Engineer: The most distinctive residue at this site is a phenylalanine on a target helix, touched by four residues of the starting binder. The target is a GGDEF domain-containing protein from unclassified Theionarchaea.
The target sequence is MVIALDLDKFGDLTRKMGWTEYSPNPVTRYLSHAVADFAEIHQATILYGLDVERGTEEAQLYCSHPDMDAIVTDLETMRREIRNLSETTLSVGIAHITPDVPVKALKDFHLAKKALKESKRKGRIVVL
The binder is a 63-residue minibinder, and the first working design is MSIEEILKDFAEELHKSPIDNYDEIHAAYKKKVRKDKDLSPKEKKELLRDIYALYVIFKKARQ

This is the structural model for those sequences.
Amino acid sequence: MVIALDLDKFGDLTRKMGWTEYSPNPVTRYLSHAVADFAEIHQATILYGLDVERGTEEAQLYCSHPDMDAIVTDLETMRREIRNLSETTLSVGIAHITPDVPVKALKDFHLAKKALKESKRKGRIVVL
Amino acid sequence: MSIEEILKDFAEELHKSPIDNYDEIHAAYKKKVRKDKDLSPKEKKELLRDIYALYVIFKKARQ
């Protein structure tokens, strides 16, 4: 399973709040903590995005043995907490990946990015 | 080479190789991307992220 997550319109938020780019703020500090805890709880590997020093605004994770219900529950908690902290939202795209077949694995990897784009349009977690 | 062709070649090379070669293959493909004359700096950054992601995914699948 690949999970892609991204703060919506984050550049607009930092400008409105007067926050500096590439420095932690309440939202990116929360997301850094939440992504790190999520990775530990679900035994997921952070592929990129976790940045305690600059603040986390996006991340991608891989989980080899996912519990989908538990994962979605915790991601919905992150989305709710982000909405409580700010005017921004968290978009989340999920796809399963089968690493045994390279062409299929690459297709599935692209589906996770597509799911994230659809999450931005639909305003909800998207699983493809 | 296009971004998709590089990703496909990388995934196929990992798949056909022993896991012990993954670090060398990953390093070789990072160098290939950094030296590419046709990719923009933004495209290189995104491609290097995707190469690392596939390296991790394929490595974890064999552990």
What surrounds that ring?

Analyst: The ring is Phe109 of the target. Binder residues Asp50, Ala53, Leu54 and Ile57, all on helix 3, pack against it, and Asp50 also forms a salt bridge with target Lys113. Further along helix 3, Arg49, Val56 and Lys60 reach the target's strands around Thr45, Tyr48, Glu58 and Tyr62. Binder helix 1 lies over target Pro102, Leu106 and His110. The structures here are modelled and every binding effect is inferred from them; nothing is measured.

Engineer: Take p.Lys16Asp on helix 1 with p.Tyr52Asn on helix 3. In what direction, if any, do they move binding?

Analyst: No clear direction; predicted binding stays about where it is, and the working design is kept. Lys16 has no steady target contact, and neither does Asp16. Tyr52 packs on target Leu47, and Asn52 loses that contact. The likely reading is that Tyr52 contributes little here.

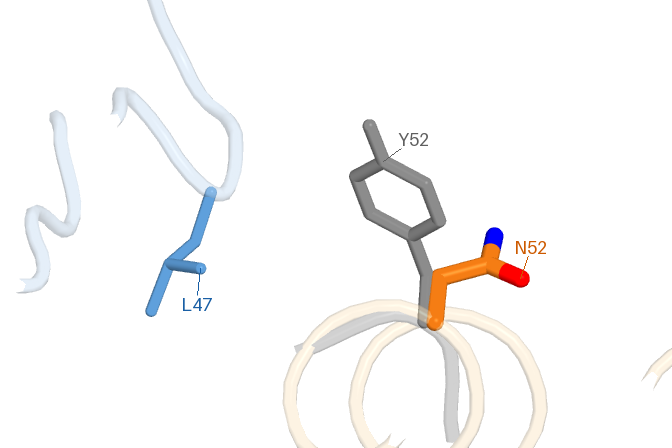
Close-up of p.Tyr52Asn near target Leu47, with the old side chain gray, the new one orange and the target blue. Here and below, any dashes link polar atoms that lie close in one sampled model; the text goes by what most predictions agree on, which may be fewer bonds.

Engineer: Next, p.Leu7Tyr on helix 1 and p.Arg49Asp on helix 3. Positive, negative or null for affinity?

Analyst: Strongly negative, by prediction, so neither mutation is kept. Leu7 packs on target Leu106, while Arg49 packs on Tyr48 and pairs with Glu58. The mutant has no reliably modelled pose, so its new contacts can't be described. One plausible factor is charge: Asp49 would put a negative group near the target's negative Glu58. The pair can't be separated.

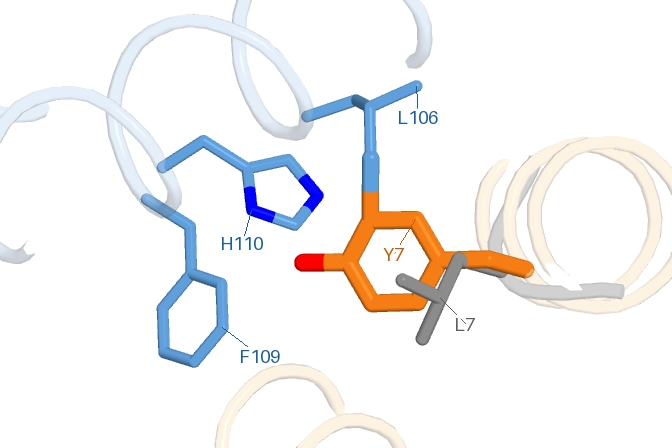
Close-up of p.Leu7Tyr beside target Leu106, Phe109 and His110.

Engineer: What about p.Ala11Gly on helix 1 together with p.Leu54Lys on helix 3? Does the binder hold the target more or less avidly?

Analyst: Far less avidly, the model suggests, and the working design stands. Ala11 only grazes target Pro102, whereas Leu54 packs on Phe109. Again the modelled pose is too uncertain to read. Lys54 would bring a charge to a greasy ring, which may be part of the trouble, but glycine at 11 could contribute too.

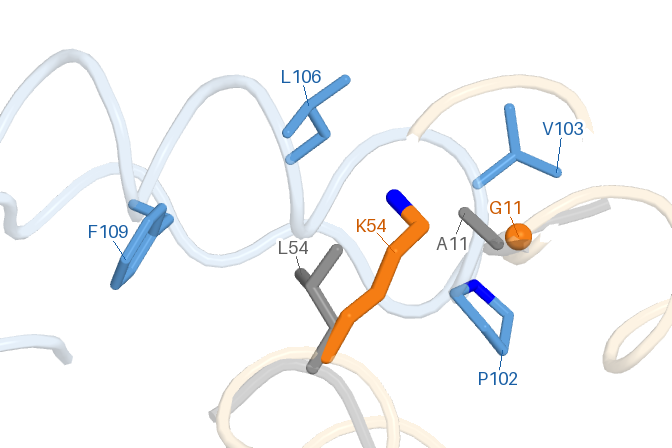
Close-up of p.Leu54Lys and p.Ala11Gly near target Pro102, Val103, Leu106 and Phe109.

Engineer: The same two positions, now p.Ala11Leu and p.Leu54Phe. Does this mutant gain or lose affinity?

Analyst: It gains affinity, by prediction, and both mutations are carried forward. Leu11 now packs on target Pro102 and Leu106. Phe54 keeps Phe109 and adds Ala105 and Leu106, and binder Lys8 also settles against Leu106. Larger nonpolar side chains probably suit this nonpolar patch, though the pair doesn't show which one matters more.

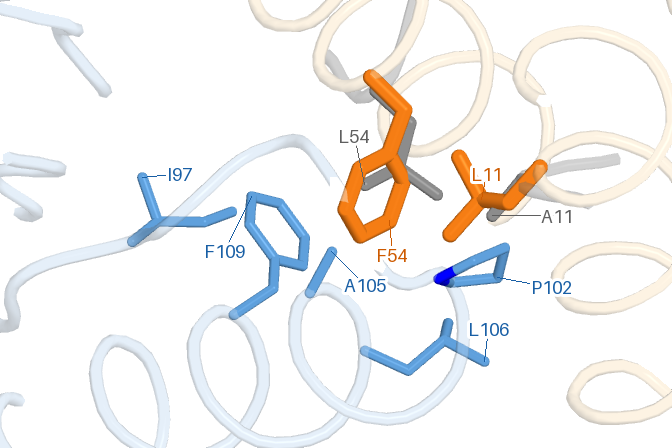
Close-up of p.Leu54Phe and p.Ala11Leu near target Ile97, Pro102, Ala105, Leu106 and Phe109.

Engineer: On that updated design, p.Arg49Phe and p.Ala53Leu, both on helix 3. Should this mutant bind worse than the working design?

Analyst: Yes, much worse by prediction, so it is dropped. Arg49 packs on target Tyr48, and Ala53 packs on Leu47 and Phe109. No trustworthy pose emerges for the mutant. Leu53 may simply be too large where alanine already touches the target, but the loss of Arg49 is an equally open explanation.

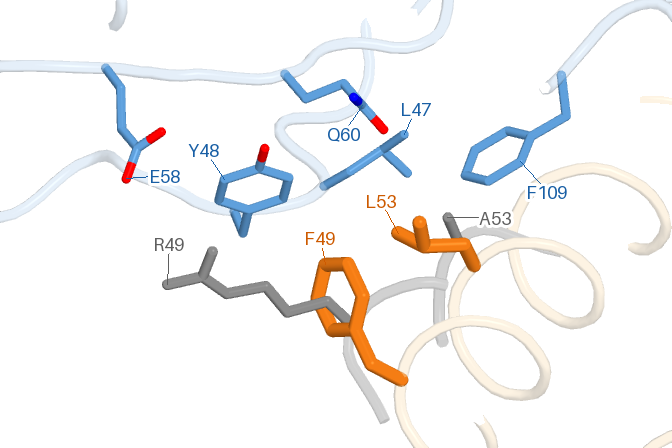
Close-up of p.Ala53Leu and p.Arg49Phe near target Leu47, Tyr48, Glu58, Gln60 and Phe109.

Engineer: Then p.Arg49His with p.Val56Thr, also on helix 3. Weaker or stronger?

Analyst: Weaker, and by a wide predicted margin; the working design is unchanged. His49 still packs on target Tyr48. Thr56 keeps Leu47 but gives up Thr45, where Val56 touches both. Elsewhere, Ile57 picks up Leu47 and Lys8 loses Leu106. Threonine's added polarity may fit this strand surface less well, yet these modest contact changes don't fully explain so large a drop.

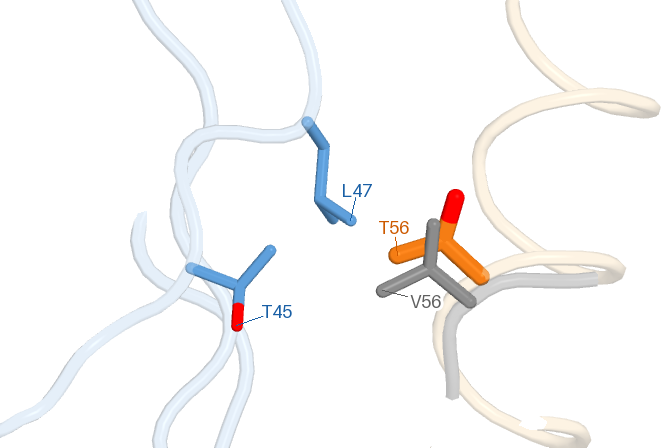
Close-up of p.Val56Thr beside target Thr45 and Leu47.

Engineer: Back to helix 1, with p.Glu4Gln and p.Leu11Pro. Which way does binding go, if it moves at all?

Analyst: Downward, the prediction says, so both are set aside. Glu4 hydrogen-bonds to target His110, and Gln4 has no steady contact. Pro11 keeps Pro102 but loses Leu106. Binder Leu7 and Lys8 also come off Leu106, and His15 loses its hydrogen bond to the backbone of Asp100. Proline fits poorly within a helix, which may explain the wider losses, but Gln4 isn't cleared.

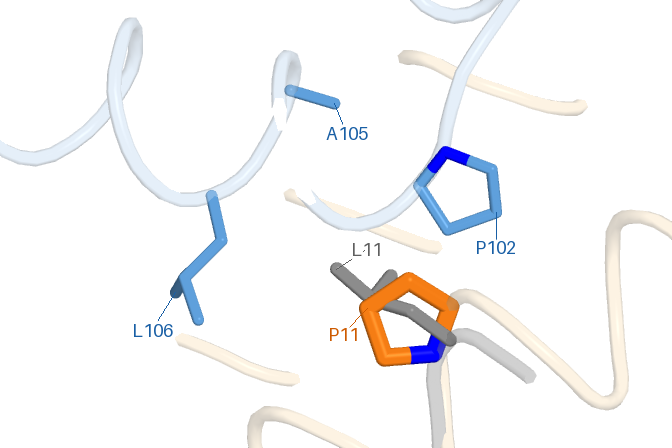
Close-up of p.Leu11Pro near target Pro102, Ala105 and Leu106.

Engineer: Now p.Lys8Leu alone, on helix 1. How does it rate for affinity?

Analyst: Positive, by prediction, and Leu8 joins the working design. Lys8 packs on target Leu106, while Leu8 packs on Pro102 and Val103. Swapping a charged side chain for a nonpolar one probably suits these nonpolar neighbors. As a single mutation, it can take the credit itself.

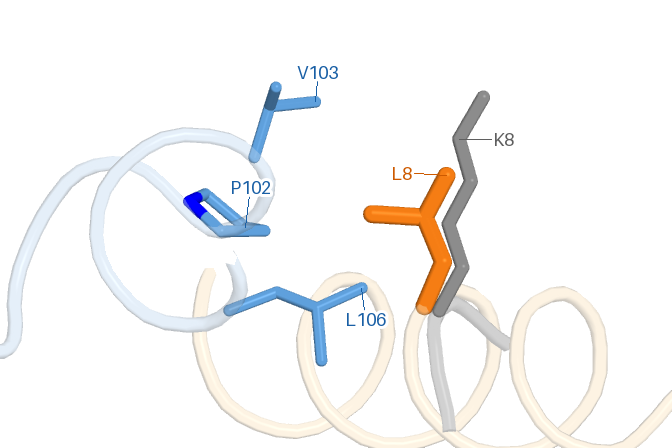
Close-up of p.Lys8Leu near target Pro102, Val103 and Leu106.

Engineer: With Leu8 in place, try p.His15Trp on helix 1 and p.Arg49Leu on helix 3. More avid, or less?

Analyst: Less avid, it seems from the model, and the mutant is not adopted. His15 hydrogen-bonds to the backbone of target Asp100 and packs on Pro102. Trp15 packs on Asp100, Val101 and Pro102, but the hydrogen bond is gone. Leu49 still packs on Tyr48. The extra packing perhaps doesn't repay the lost polar contact, though Leu49 may share the blame.

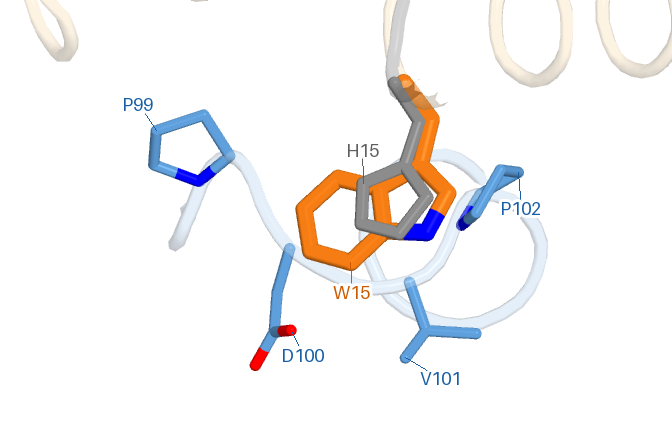
Close-up of p.His15Trp near target Pro99, Asp100, Val101 and Pro102.

Engineer: How about p.Leu8Ala with p.Arg49His? Is affinity gained or lost?

Analyst: Lost, and heavily, by prediction; Leu8 and Arg49 both stay. Leu8 packs on target Pro102 and Val103, whereas Ala8 only brushes Leu106. His49 keeps its packing on Tyr48. Alanine is probably too small to fill leucine's place, but the effect of His49 is mixed in.

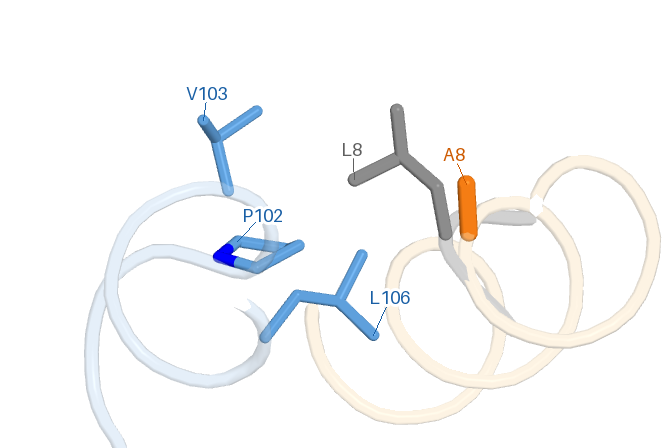
Close-up of p.Leu8Ala near target Pro102, Val103 and Leu106.

Engineer: Consider p.Lys31Gln, on helix 2. When choosing what to keep, should we expect it to bind worse than the working design?

Analyst: No, about the same, by prediction, so there is no reason to replace the working design. Neither Lys31 nor Gln31 makes a steady target contact. Losing a charge this far from the interface probably has little to act on.

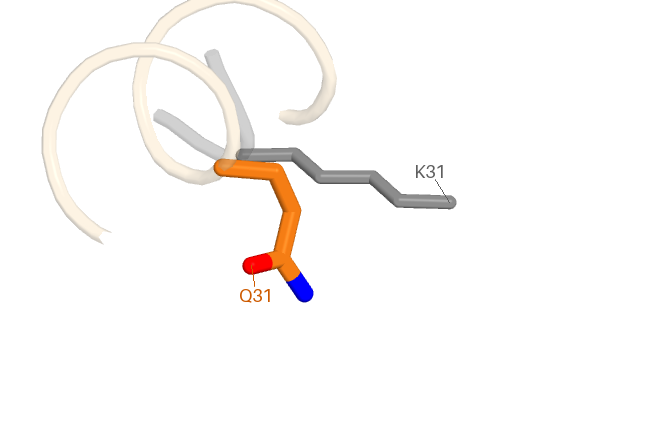
Close-up of p.Lys31Gln, with no target residue close enough to be drawn.

Engineer: Return to helix 3 for p.Ala53Arg and p.Phe58Asp. Stronger or weaker?

Analyst: Much weaker, in the prediction, and neither is kept. Ala53 packs on target Leu47 and Phe109, and Phe58 packs on Pro99, Asp100 and Ala105. The mutant's pose can't be modelled with confidence. Both mutations put charge where mostly nonpolar contacts sit, a likely problem, but their shares can't be divided.

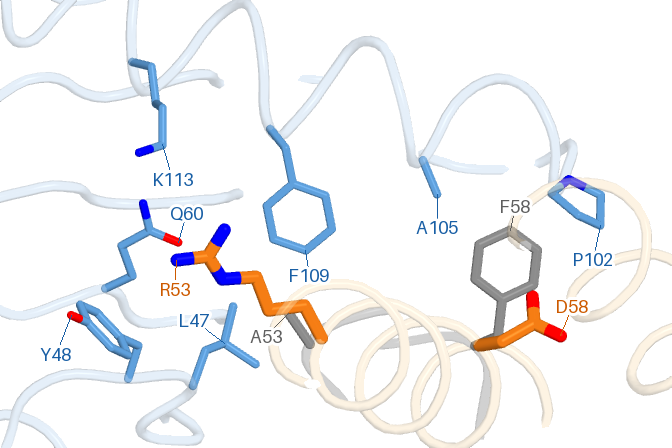
Close-up of p.Ala53Arg and p.Phe58Asp near target Leu47, Tyr48, Gln60, Pro102, Ala105, Phe109 and Lys113.

Engineer: A gentler pair, p.Phe54Val and p.Phe58Tyr. Does binding move, and which way?

Analyst: Sharply downward, by prediction, so both phenylalanines remain. Val54 keeps target Phe109 but loses Ala105 and Leu106. Tyr58 still packs on Pro99 and Ala105, and swaps its packing on Asp100 for a hydrogen bond to that residue's backbone. Valine's smaller size may hurt, but the contacts don't account for the scale of the loss.

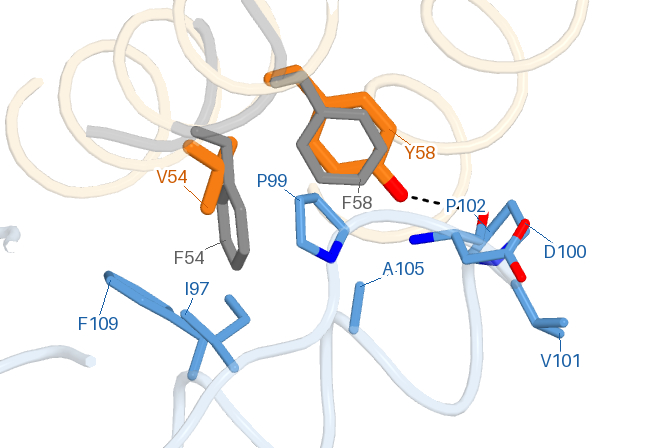
Close-up of p.Phe58Tyr and p.Phe54Val near target Pro99, Asp100, Ala105 and Phe109.

Engineer: On helix 1, p.Leu8Ile and p.Leu11Tyr. Positive, negative or null?

Analyst: Clearly negative, with a large predicted loss, so both leucines stay. Ile8 packs on target Leu106 instead of Pro102 and Val103. Tyr11 hydrogen-bonds to the backbone of Pro99 and packs on Pro99, Pro102 and Ala105, leaving Leu106. Meanwhile His15 loses its hydrogen bond to Asp100, Phe54 loses Ala105 and Ile57 loses Pro99. Tyrosine's bulk may be pushing neighbors aside, though Ile8 changes at the same time.

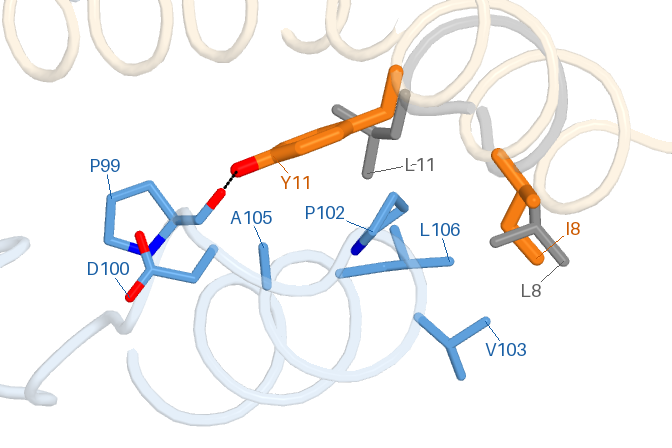
Close-up of p.Leu11Tyr and p.Leu8Ile near target Pro99, Asp100, Pro102, Val103, Ala105 and Leu106.

Engineer: Next, p.Glu4Asp on helix 1 and p.Phe54Leu, which restores the original residue on helix 3. Is the mutant more or less avid?

Analyst: More avid, it appears from the prediction, and both mutations enter the working design. Asp4 keeps the hydrogen bond to target His110. Leu54 packs on Phe109 alone, without Phe54's contacts to Ala105 and Leu106. Tyr52 also loses Leu47, and Val56 loses Thr45. The contacts shrink while the ranking improves, so they don't explain this gain, and the pair leaves the credit undivided.

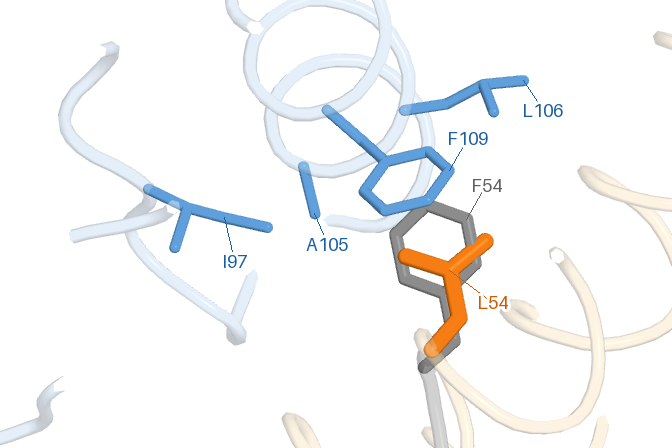
Close-up of p.Phe54Leu near target Ile97, Ala105, Leu106 and Phe109.

Engineer: From there, p.Leu54Asn by itself. Does it gain or lose affinity?

Analyst: It loses affinity, by prediction, and Leu54 stays. Asn54 still packs on target Phe109, and Leu8 gains Leu106. Since the contact with the ring survives, the likely issue is polarity: an amide suits an aromatic ring less well than leucine does.

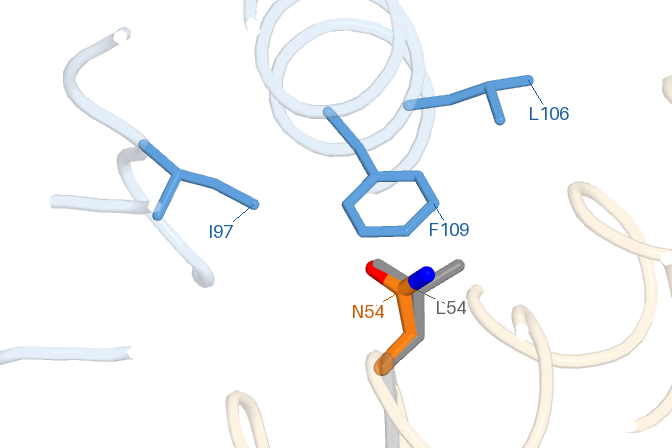
Close-up of p.Leu54Asn near target Ile97, Leu106 and Phe109.

Engineer: And p.Ile57Arg, alone on helix 3? Would it bind worse than the working design?

Analyst: Yes, far worse by prediction, so Ile57 is retained. It packs on target Tyr62, Ile97, Pro99 and Phe109. Arg57 yields no dependable pose. A long, charged side chain is probably a poor substitute amid those largely nonpolar neighbors.

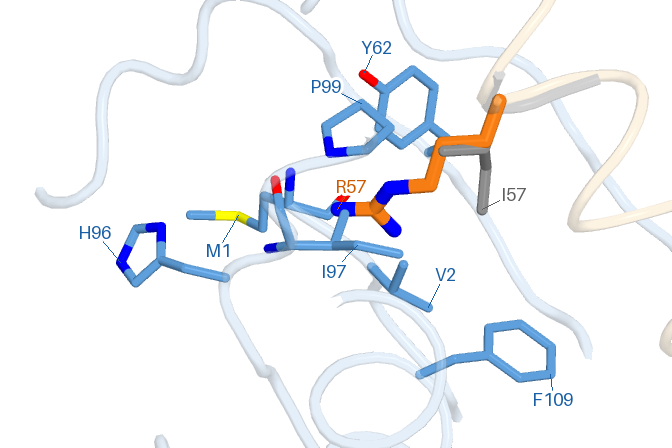
Close-up of p.Ile57Arg, laid onto the earlier design's pose, near target Tyr62, Ile97, Pro99 and Phe109.

Engineer: Which design stands at the end, and how does it compare with the start?

Analyst: The overall best carries p.Glu4Asp, p.Lys8Leu and p.Ala11Leu, with Leu54 back as it began. It is predicted to bind far better than the starting design, and its modelled interface is confident.
Its sequence is MSIDEILLDFLEELHKSPIDNYDEIHAAYKKKVRKDKDLSPKEKKELLRDIYALYVIFKKARQ

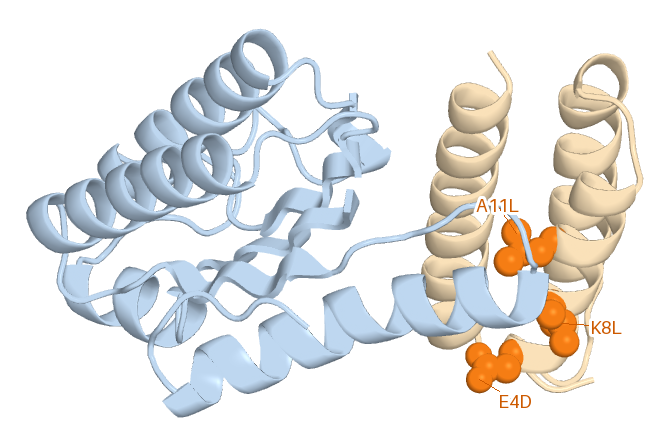
The whole final complex, with the target pale blue, the binder pale orange and the side chains that differ from the start as orange spheres.

Engineer: So what does this target want from a binder?

Analyst: The predictions favor a nonpolar helix 3 face around target Phe109. Ile57 has the clearest support, since arginine alone there is very costly. Leucine suits position 54: asparagine alone is worse, and lysine and valine appear only in poor pairs. Phenylalanine there comes with one gain, but leucine returns with another. Small Ala53 and aromatic Phe58 look worth keeping, though their replacements are tested only in pairs.

On helix 1, leucine at 8 is favored over lysine directly, and the pairs with alanine or isoleucine do badly. Leucine at 11 arrives in a successful pair, while glycine, proline and tyrosine all occur in losing ones. An acid at 4 can hold His110, and His15 can reach the backbone of Asp100. Asp50 keeps its salt bridge to Lys113 throughout, untested.

Arg49 is best left alone, with some doubt: every replacement tried there falls in a losing pair, even those that still touch Tyr48. Above all, avoid placing charge against the nonpolar patch, and don't judge a mutation by its number of contacts. Positions 16 and 31, away from the interface, look tolerant of the changes tried.